The target is HEAT repeat-containing taxis protein F from Methanocorpusculum.

Target sequence: MISIPPEYLILLRSKDKEDRRLAAEKLGAAGPAAIEAVRSLLTDPEWRLRYCAAEIIGFTAEPAGIPLLTPLLSDEKDHVRYMAVKSLGRCGTMELEPVISPMLNDENPFVRRIAAWVLSGWKI

Starting nanobody, numbered sequentially along the chain: QLQLVESGGGLVQAGGSMRLSCAASRNTGNFIMGWHRQAPGKQRELVAKIWTRAITYADSVKGRFTISRDNTKNTVYLQMNSLKVEDTAVYYCAALEEGRTDIYWGQGTQVTVSS

Here is the predicted structure of the unmutated complex.
Amino acid sequence: MISIPPEYLILLRSKDKEDRRLAAEKLGAAGPAAIEAVRSLLTDPEWRLRYCAAEIIGFTAEPAGIPLLTPLLSDEKDHVRYMAVKSLGRCGTMELEPVISPMLNDENPFVRRIAAWVLSGWKI
Amino acid sequence: QLQLVESGGGLVQAGGSMRLSCAASRNTGNFIMGWHRQAPGKQRELVAKIWTRAITYADSVKGRFTISRDNTKNTVYLQMNSLKVEDTAVYYCAALEEGRTDIYWGQGTQVTVSS
Repeated sequence: MISIPPEYLILLRSKDKEDRRLAAEKLGAAGPAAIEAVRSLLTDPEWRLRYCAAEIIGFTAEPAGIPLLTPLLSDEKDHVRYMAVKSLGRCGTMELEPVISPMLNDENPFVRRIAAWVLSGWKI
Repeated sequence: QLQLVESGGGLVQAGGSMRLSCAASRNTGNFIMGWHRQAPGKQRELVAKIWTRAITYADSVKGRFTISRDNTKNTVYLQMNSLKVEDTAVYYCAALEEGRTDIYWGQGTQVTVSS
């Protein structure tokens, strides 16, 4: 079993967004172990934890993240939908185009913009 | 706004090695970075792409080419080993900034593999 450094789990709760980003990146480097460590956070009532979990799974770049991230495309919080799109871009391939394309019509302009970026990145 | 400068191309014998560099004019850590190539009479094709930790290679170069990134130098590399005549092409650096859809291209560097 791959060990998750506890200092990075603590940093996920930091008020400094750069601390949280660093922690997510380091946790994502643990690959599948990081996915299992954060799986339950994907349904947490606190959207910031759902966002962090989505970001961590994206940093793993593991295809195993795809079924975990896809439900978040319908999350009530625009930040969570944004991160789900971005992280699906990192974990998936252009075969996910039918899943991402509807996000071009999301109510939030940042979600629309990141969806376009993901679709372009798969075609580059 | 973003300038990409390729270097390292030239003439090499088949079986040889060469490393290409793509220096960016600013930080590209959140960009999708890649190498494409265009052989005479052919369409431009993806060679290698790096997106955070996700790396994609064209089938024709897998096991021979390696893409890597040094964000402290704003530089992306393409290490090319076991070169073949068919690898002869102009190699282009490409960058796609997060949140945008227009691609930045370098001017290209010629790689010529002689038998």

Every structure and every effect on binding here comes from a computational prediction, not a measurement.

The first mutant pairs p.Trp51Leu with p.Thr52Asp in CDR2 and is predicted to bind more tightly than the starting design. Leu51 keeps the tryptophan's contacts with target Arg90 and Trp117 but gives up Gly89, Val118, Gly121 and Trp122. Asp52 stays against target Phe59 and turns a hydrogen bond to Arg90 into a salt bridge. Charge pairing may outweigh the lost packing, though the two effects are not separated. This mutant becomes the incumbent, the design on which further mutations are made.

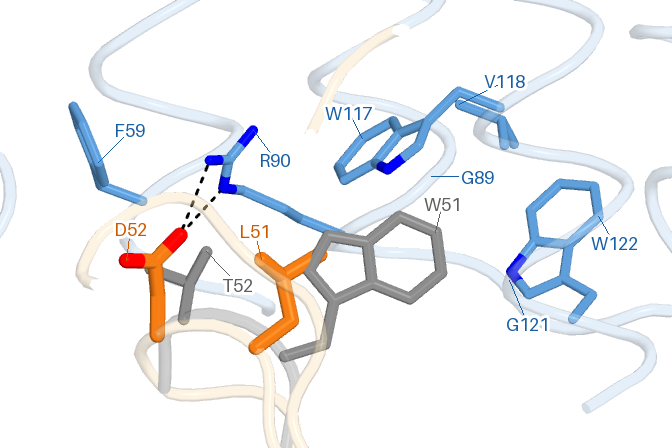
Mutations p.Trp51Leu and p.Thr52Asp, old side chains gray and new ones orange, with target residues in blue, including Phe59, Arg90 and Trp117. Dashes in these pictures mark polar contacts in a single prediction; the discussion ignores those that don't recur across predictions.

With p.Asn30Arg in CDR1, predicted binding tightens. Asn30 only grazes target Trp117, whereas the longer, positive arginine forms a salt bridge with target Glu18, apparently worth the proximity of like charges on Lys17, Arg21 and Lys86. Elsewhere, binder Asp52 gains a salt bridge to target Arg21, and binder His36 settles against Ile124. Arg30 is kept.

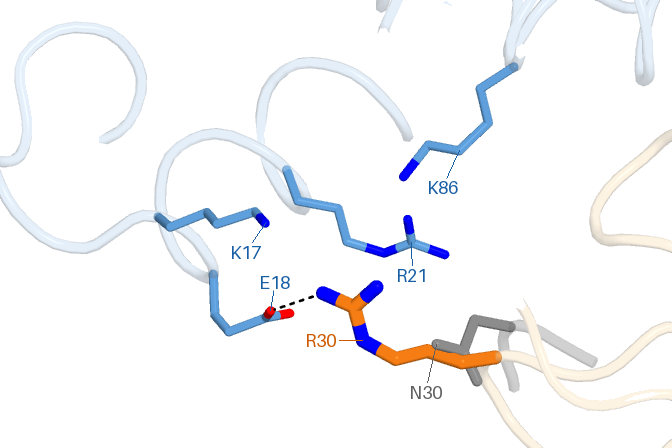
Mutation p.Asn30Arg with target Lys17, Glu18, Arg21 and Lys86.

Combining p.Lys49Gln in CDR2 with p.Gly99Trp in CDR3 gives a mutant predicted to bind far more weakly, and in a different pose. Lys49 hydrogen-bonds to the backbone of target Gly121 and Trp122 and touches Ile124; Gln49 lies against Trp117 instead. Gly99 skims target Arg113, Ile114 and Trp117, while the bulky Trp99 meets Asp78, His79, Tyr82, Asn108 and Phe110. Either mutation could contribute, and neither is kept.

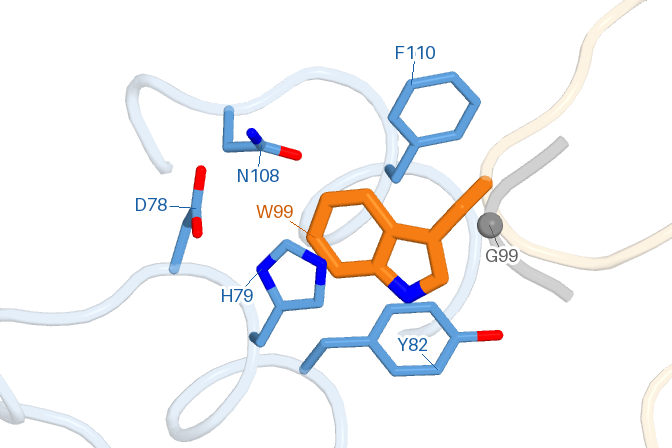
Mutation p.Gly99Trp, with the old binder laid onto the new pose, near target His79, Tyr82 and Phe110.

The CDR1 mutant p.Gly29Ile is predicted to bind more tightly and becomes the incumbent. A marginal contact with target Arg21 turns into a hydrogen bond from the binder's backbone. Since the side chain does not make this bond, isoleucine may help by restricting a loop that glycine leaves flexible.

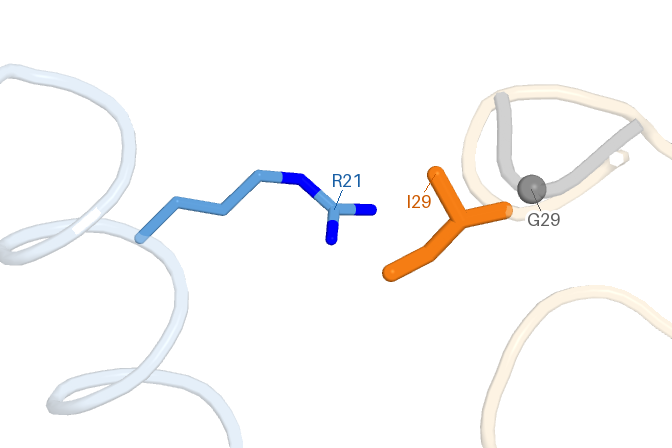
Mutation p.Gly29Ile beside target Arg21.

Together, p.Glu97Asp and p.Gly99Asp in CDR3 weaken predicted binding sharply, so the incumbent stands. In it, the backbone of Glu97 hydrogen-bonds to target Trp117, and Gly99 sits at the edge of contact. The mutant cannot be placed on the target with confidence, leaving no new contacts to interpret.

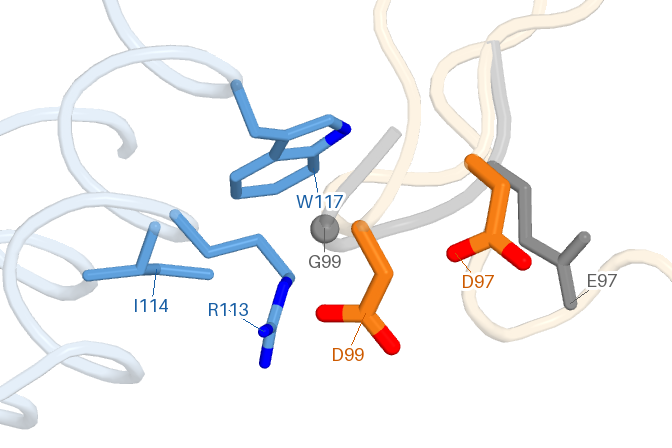
Mutations p.Glu97Asp and p.Gly99Asp, laid onto the earlier design's pose, with target Arg113, Ile114 and Trp117.

Carrying p.Glu97His alone, the nanobody is predicted to bind more weakly. His97 preserves the backbone hydrogen bond to target Trp117, but neighbouring binder Leu96 loses its own. Target Ile124 also exchanges contact with binder Lys49 for Leu96. The cost seems indirect, perhaps a shift in the loop, and Glu97 stays.

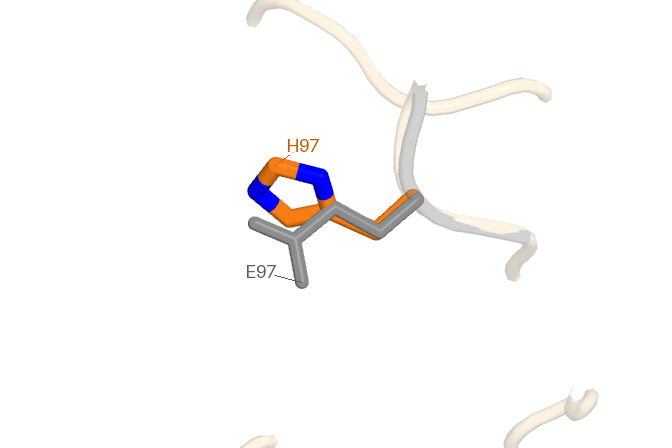
Mutation p.Glu97His, with no target residue close enough to draw.

Further along CDR3, p.Arg100Leu lowers predicted affinity and is dropped. Both side chains merely brush target Trp117, so local contacts do not explain the result. Elsewhere, binder Ile29 loses its hydrogen bond to target Arg21, and binder Lys49 loses contact with Ile124.

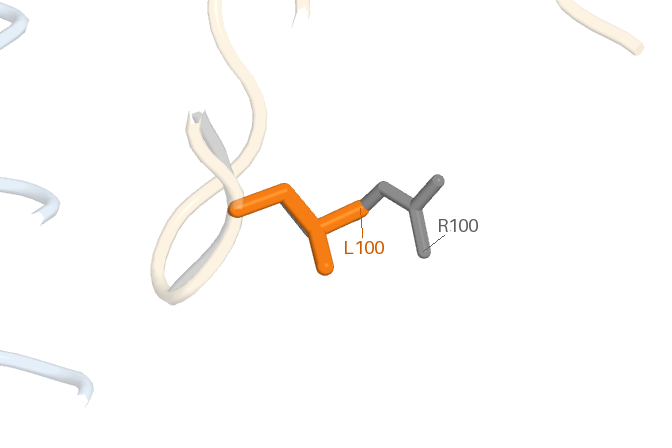
Mutation p.Arg100Leu, with no target residue within drawing range.

The mutant p.Ile103Pro, at the end of CDR3, is predicted to bind more tightly. Proline rests against target Ile124 as isoleucine does, while binder His36 loses its hydrogen bond to that residue and Lys49 loses its packing there. These contacts do not account for the gain; the proline ring may steady the base of the loop. Pro103 joins the incumbent.

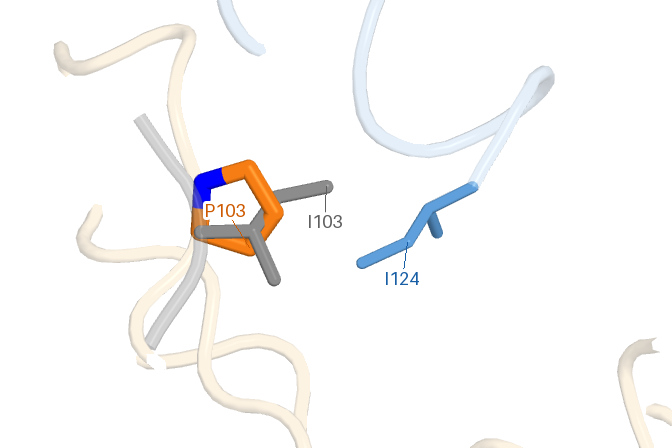
Mutation p.Ile103Pro next to target Ile124.

In CDR2, p.Leu51Tyr with p.Asp52Ile is predicted to bind much more weakly. Tyr51 retains packing against target Arg90 and Trp117 and adds a hydrogen bond to Arg90. Ile52 still touches target Phe59 but cannot form the salt bridges to Arg21 and Arg90, a plausible source of the loss. Binder Leu96 also loses its bond to Trp117, and Glu98 its contact with target Ile114. The pair is discarded.

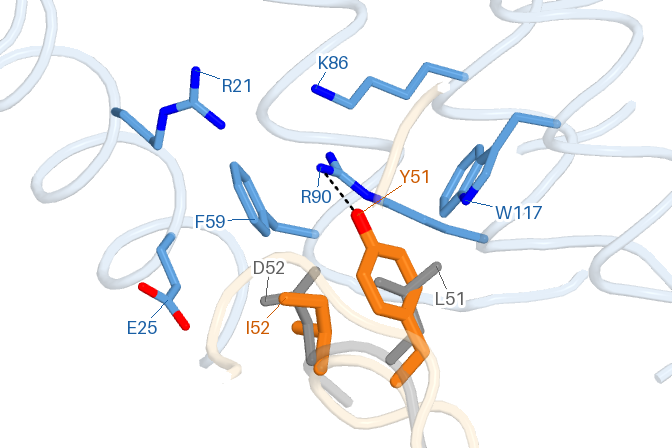
Mutations p.Leu51Tyr and p.Asp52Ile among target residues including Arg21, Phe59, Arg90 and Trp117.

On its own, p.Gly99Met causes a large fall in predicted affinity. Where glycine makes only glancing contacts, methionine lies against target His79, Tyr82 and Phe110, and the pose changes, as it does in the Trp99 mutant. The incumbent's pose may need the small size or backbone freedom of Gly99, which is retained.

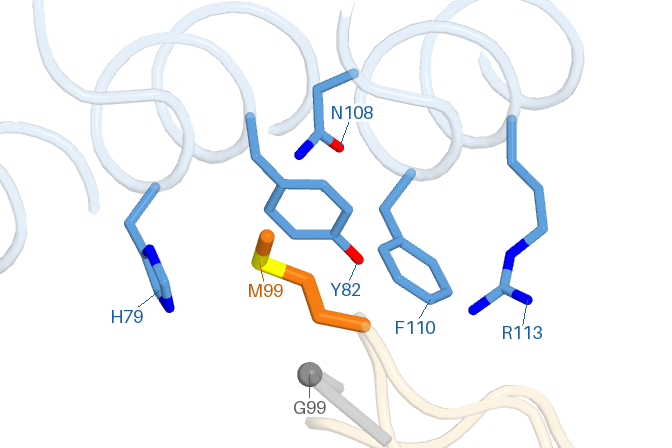
Mutation p.Gly99Met, with the old binder laid onto the new pose, near target His79, Tyr82 and Phe110.

One residue earlier, p.Glu98Tyr is predicted to bind far more weakly and is set aside. Tyrosine reproduces the hydrogen bond to target Tyr82 and the packing against Lys86, Ile114 and Trp117. What disappears is the salt bridge to Lys86, suggesting that the negative charge matters greatly.

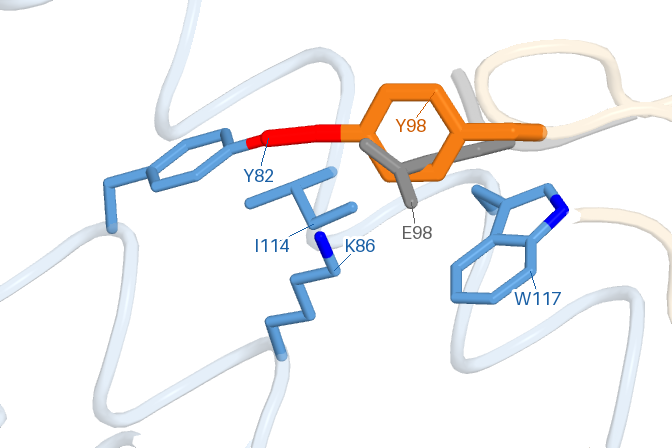
Mutation p.Glu98Tyr with target Tyr82, Lys86, Ile114 and Trp117.

The reversion p.Arg30Asn weakens predicted binding. The short, neutral asparagine gives up the salt bridge to target Glu18 and hardly reaches Arg21 or Trp117. Packing is also lost between binder Glu98 and target Lys86, and between binder Pro103 and target Ile124. Arg30 remains.

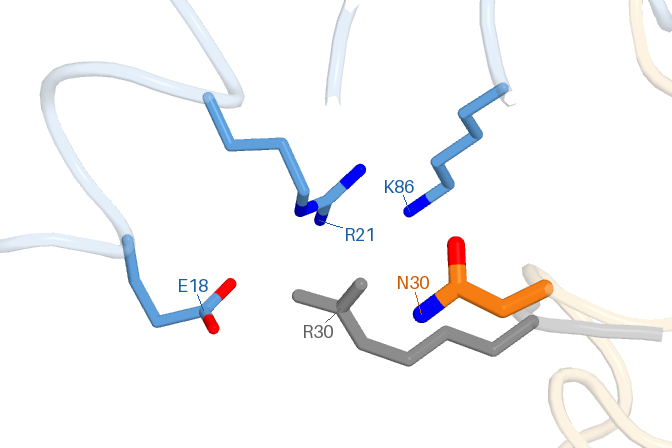
Mutation p.Arg30Asn with target Glu18, Arg21 and Lys86.

With p.Arg30Lys, the nanobody is predicted to bind about as tightly as the incumbent, which stays in place. Lysine maintains the salt bridge to target Glu18 and lies along Arg21. Either long, positive side chain appears to serve here.

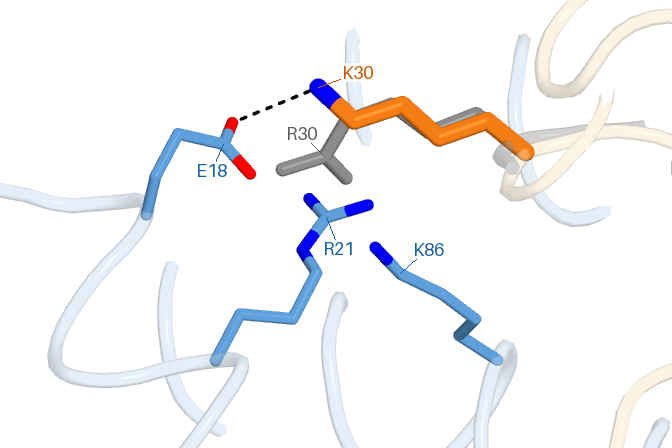
Mutation p.Arg30Lys with target Glu18, Arg21 and Lys86.

The double mutant p.Asp52Tyr and p.Glu98Leu is expected to bind much more weakly. Tyr52 contacts target Phe59 and Arg90, and Leu98 contacts Lys86, Ile114 and Trp117, but the salt bridges from both positions vanish, as does the hydrogen bond to target Tyr82. Binder Arg30 also parts from Glu18. Packing seems a poor substitute for charge pairing, and both acids stay.

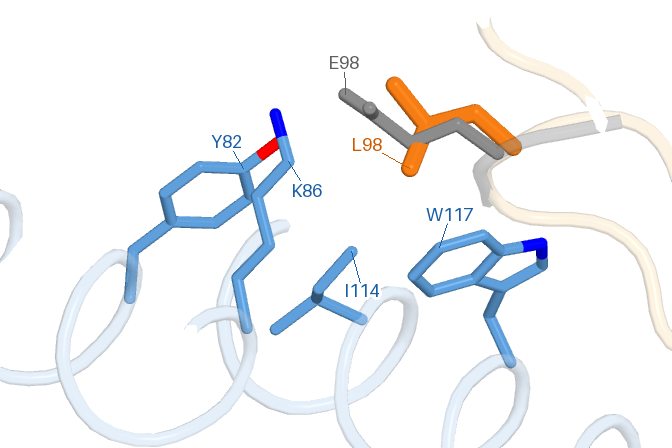
Mutation p.Glu98Leu with target Tyr82, Lys86, Ile114 and Trp117.

Reversing a charge with p.Arg30Glu gives weaker predicted binding, and the incumbent is unchanged. Glutamate trades the bridge to target Glu18 for bridges to Arg21, Lys86 and Arg90. That looks favourable, but in the incumbent those residues already pair with binder Asp52 and Glu98, so another acid may add less than a separate link to Glu18.

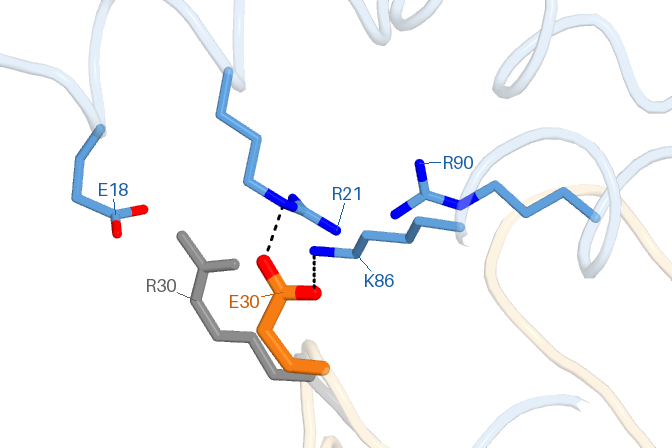
Mutation p.Arg30Glu with target Glu18, Arg21, Lys86 and Arg90.

Two reversions, p.Arg30Asn and p.Pro103Ile, yield a mutant predicted to bind far more weakly. Asn30 again loses the bridge to target Glu18, while Ile103 keeps contact with target Ile124. The drop exceeds that for p.Arg30Asn alone, supporting a role for proline that its contacts do not reveal. Neither reversion is adopted.

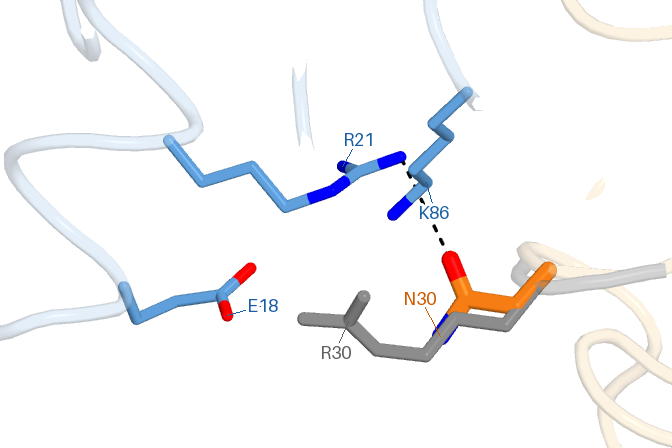
Mutation p.Arg30Asn in the double mutant, with target Glu18, Arg21 and Lys86.

When p.Ile29Leu in CDR1 accompanies p.Ala54Asp in CDR2, predicted affinity drops steeply. Leu29 lacks the backbone hydrogen bond to target Arg21. Ala54 fits against target Arg90, whereas Asp54 only skirts Ala61, Gly89 and Arg90, forming no salt bridge despite its charge. The loss cannot be assigned to either mutation, and both are dropped.

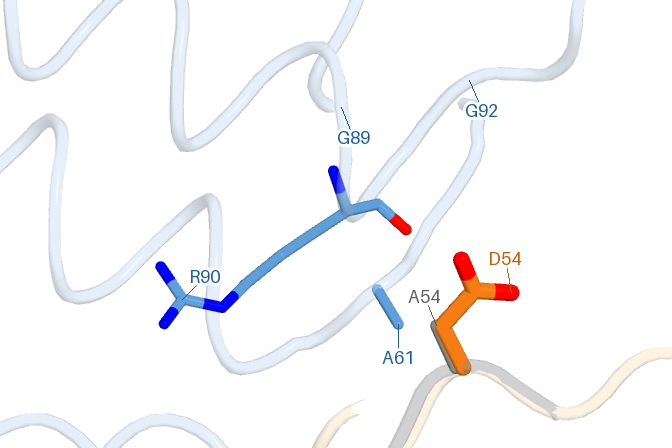
Mutation p.Ala54Asp with target Ala61, Gly89, Arg90 and Gly92.

The mutant p.Asp52Asn is predicted to bind more weakly. Asparagine stays against target Phe59 and hydrogen-bonds to Glu25 and Arg90, but the salt bridges to Arg21 and Arg90 are gone. Because the two side chains are nearly the same size, charge is the likely difference. Asp52 is retained.

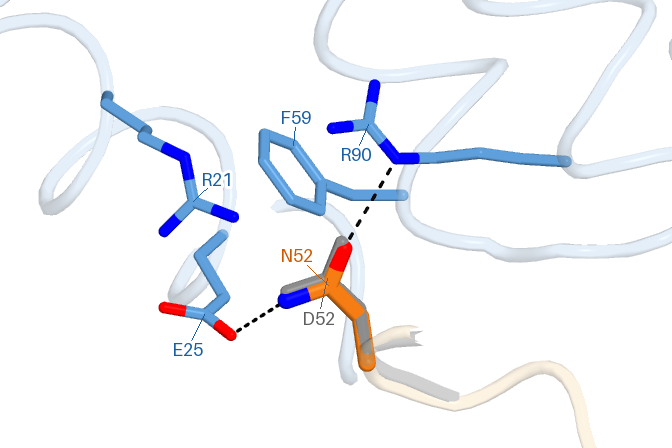
Mutation p.Asp52Asn with target Arg21, Glu25, Phe59 and Arg90.

For p.Glu98Asn, the prediction is much weaker binding. Shorter and uncharged, asparagine loses the salt bridge to target Lys86 and the hydrogen bond to Tyr82, and scarcely reaches Ile114 or Trp117. Glu98 stays, apparently supplying both charge and reach.

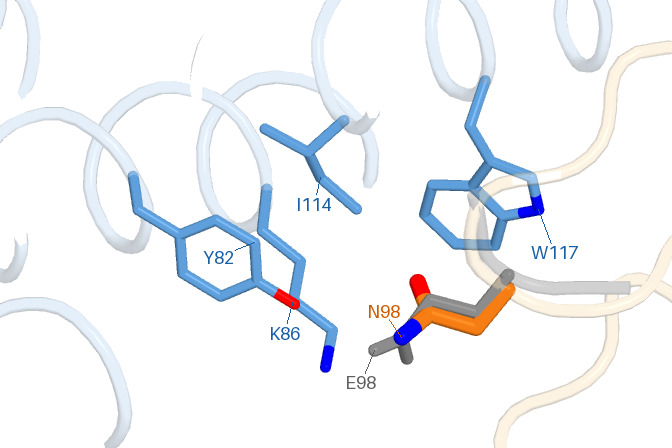
Mutation p.Glu98Asn with target Tyr82, Lys86, Ile114 and Trp117.

The best design overall carries p.Gly29Ile, p.Asn30Arg, p.Trp51Leu, p.Thr52Asp and p.Ile103Pro. It is predicted to bind far more tightly than the starting nanobody, and its interface is modelled with confidence.

Final sequence: QLQLVESGGGLVQAGGSMRLSCAASRNTIRFIMGWHRQAPGKQRELVAKILDRAITYADSVKGRFTISRDNTKNTVYLQMNSLKVEDTAVYYCAALEEGRTDPYWGQGTQVTVSS

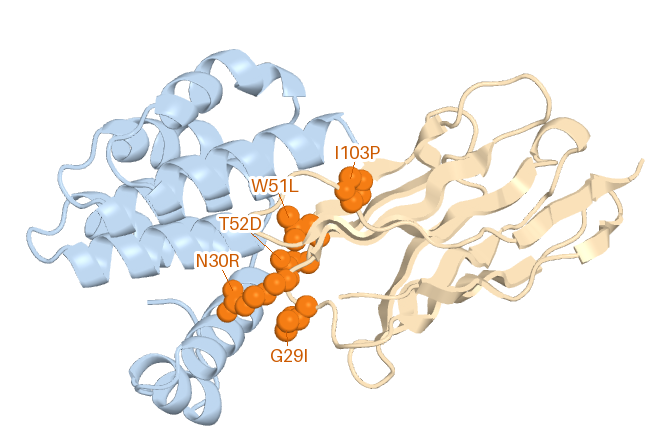
The whole final complex, target pale blue and binder pale orange, with side chains that differ from the start as orange spheres.

Against this target, the predictions favor well-placed charges: an aspartate at binder position 52 for target Arg21 and Arg90, a glutamate at 98 for Lys86 and Tyr82, and an arginine or lysine at 30 for Glu18. Around these, binder Ile32, Leu51 and Leu96 provide nonpolar packing against target Trp117, which also hydrogen-bonds to the CDR3 backbone. Binder Lys49 bonds to the target backbone at Gly121 and Trp122, and binder Arg53 pairs with Glu25, though neither is tested alone. The predictions also favor binder Ile29, Gly99 and Pro103, probably for loop shape or fit.

They argue against neutralizing positions 52 or 98, even with packing preserved, against asparagine or glutamate at 30, and against bulk at 99. Binder Glu97 and Arg100 also deserve caution: their side chains make little direct contact, yet the replacements tried lower predicted affinity.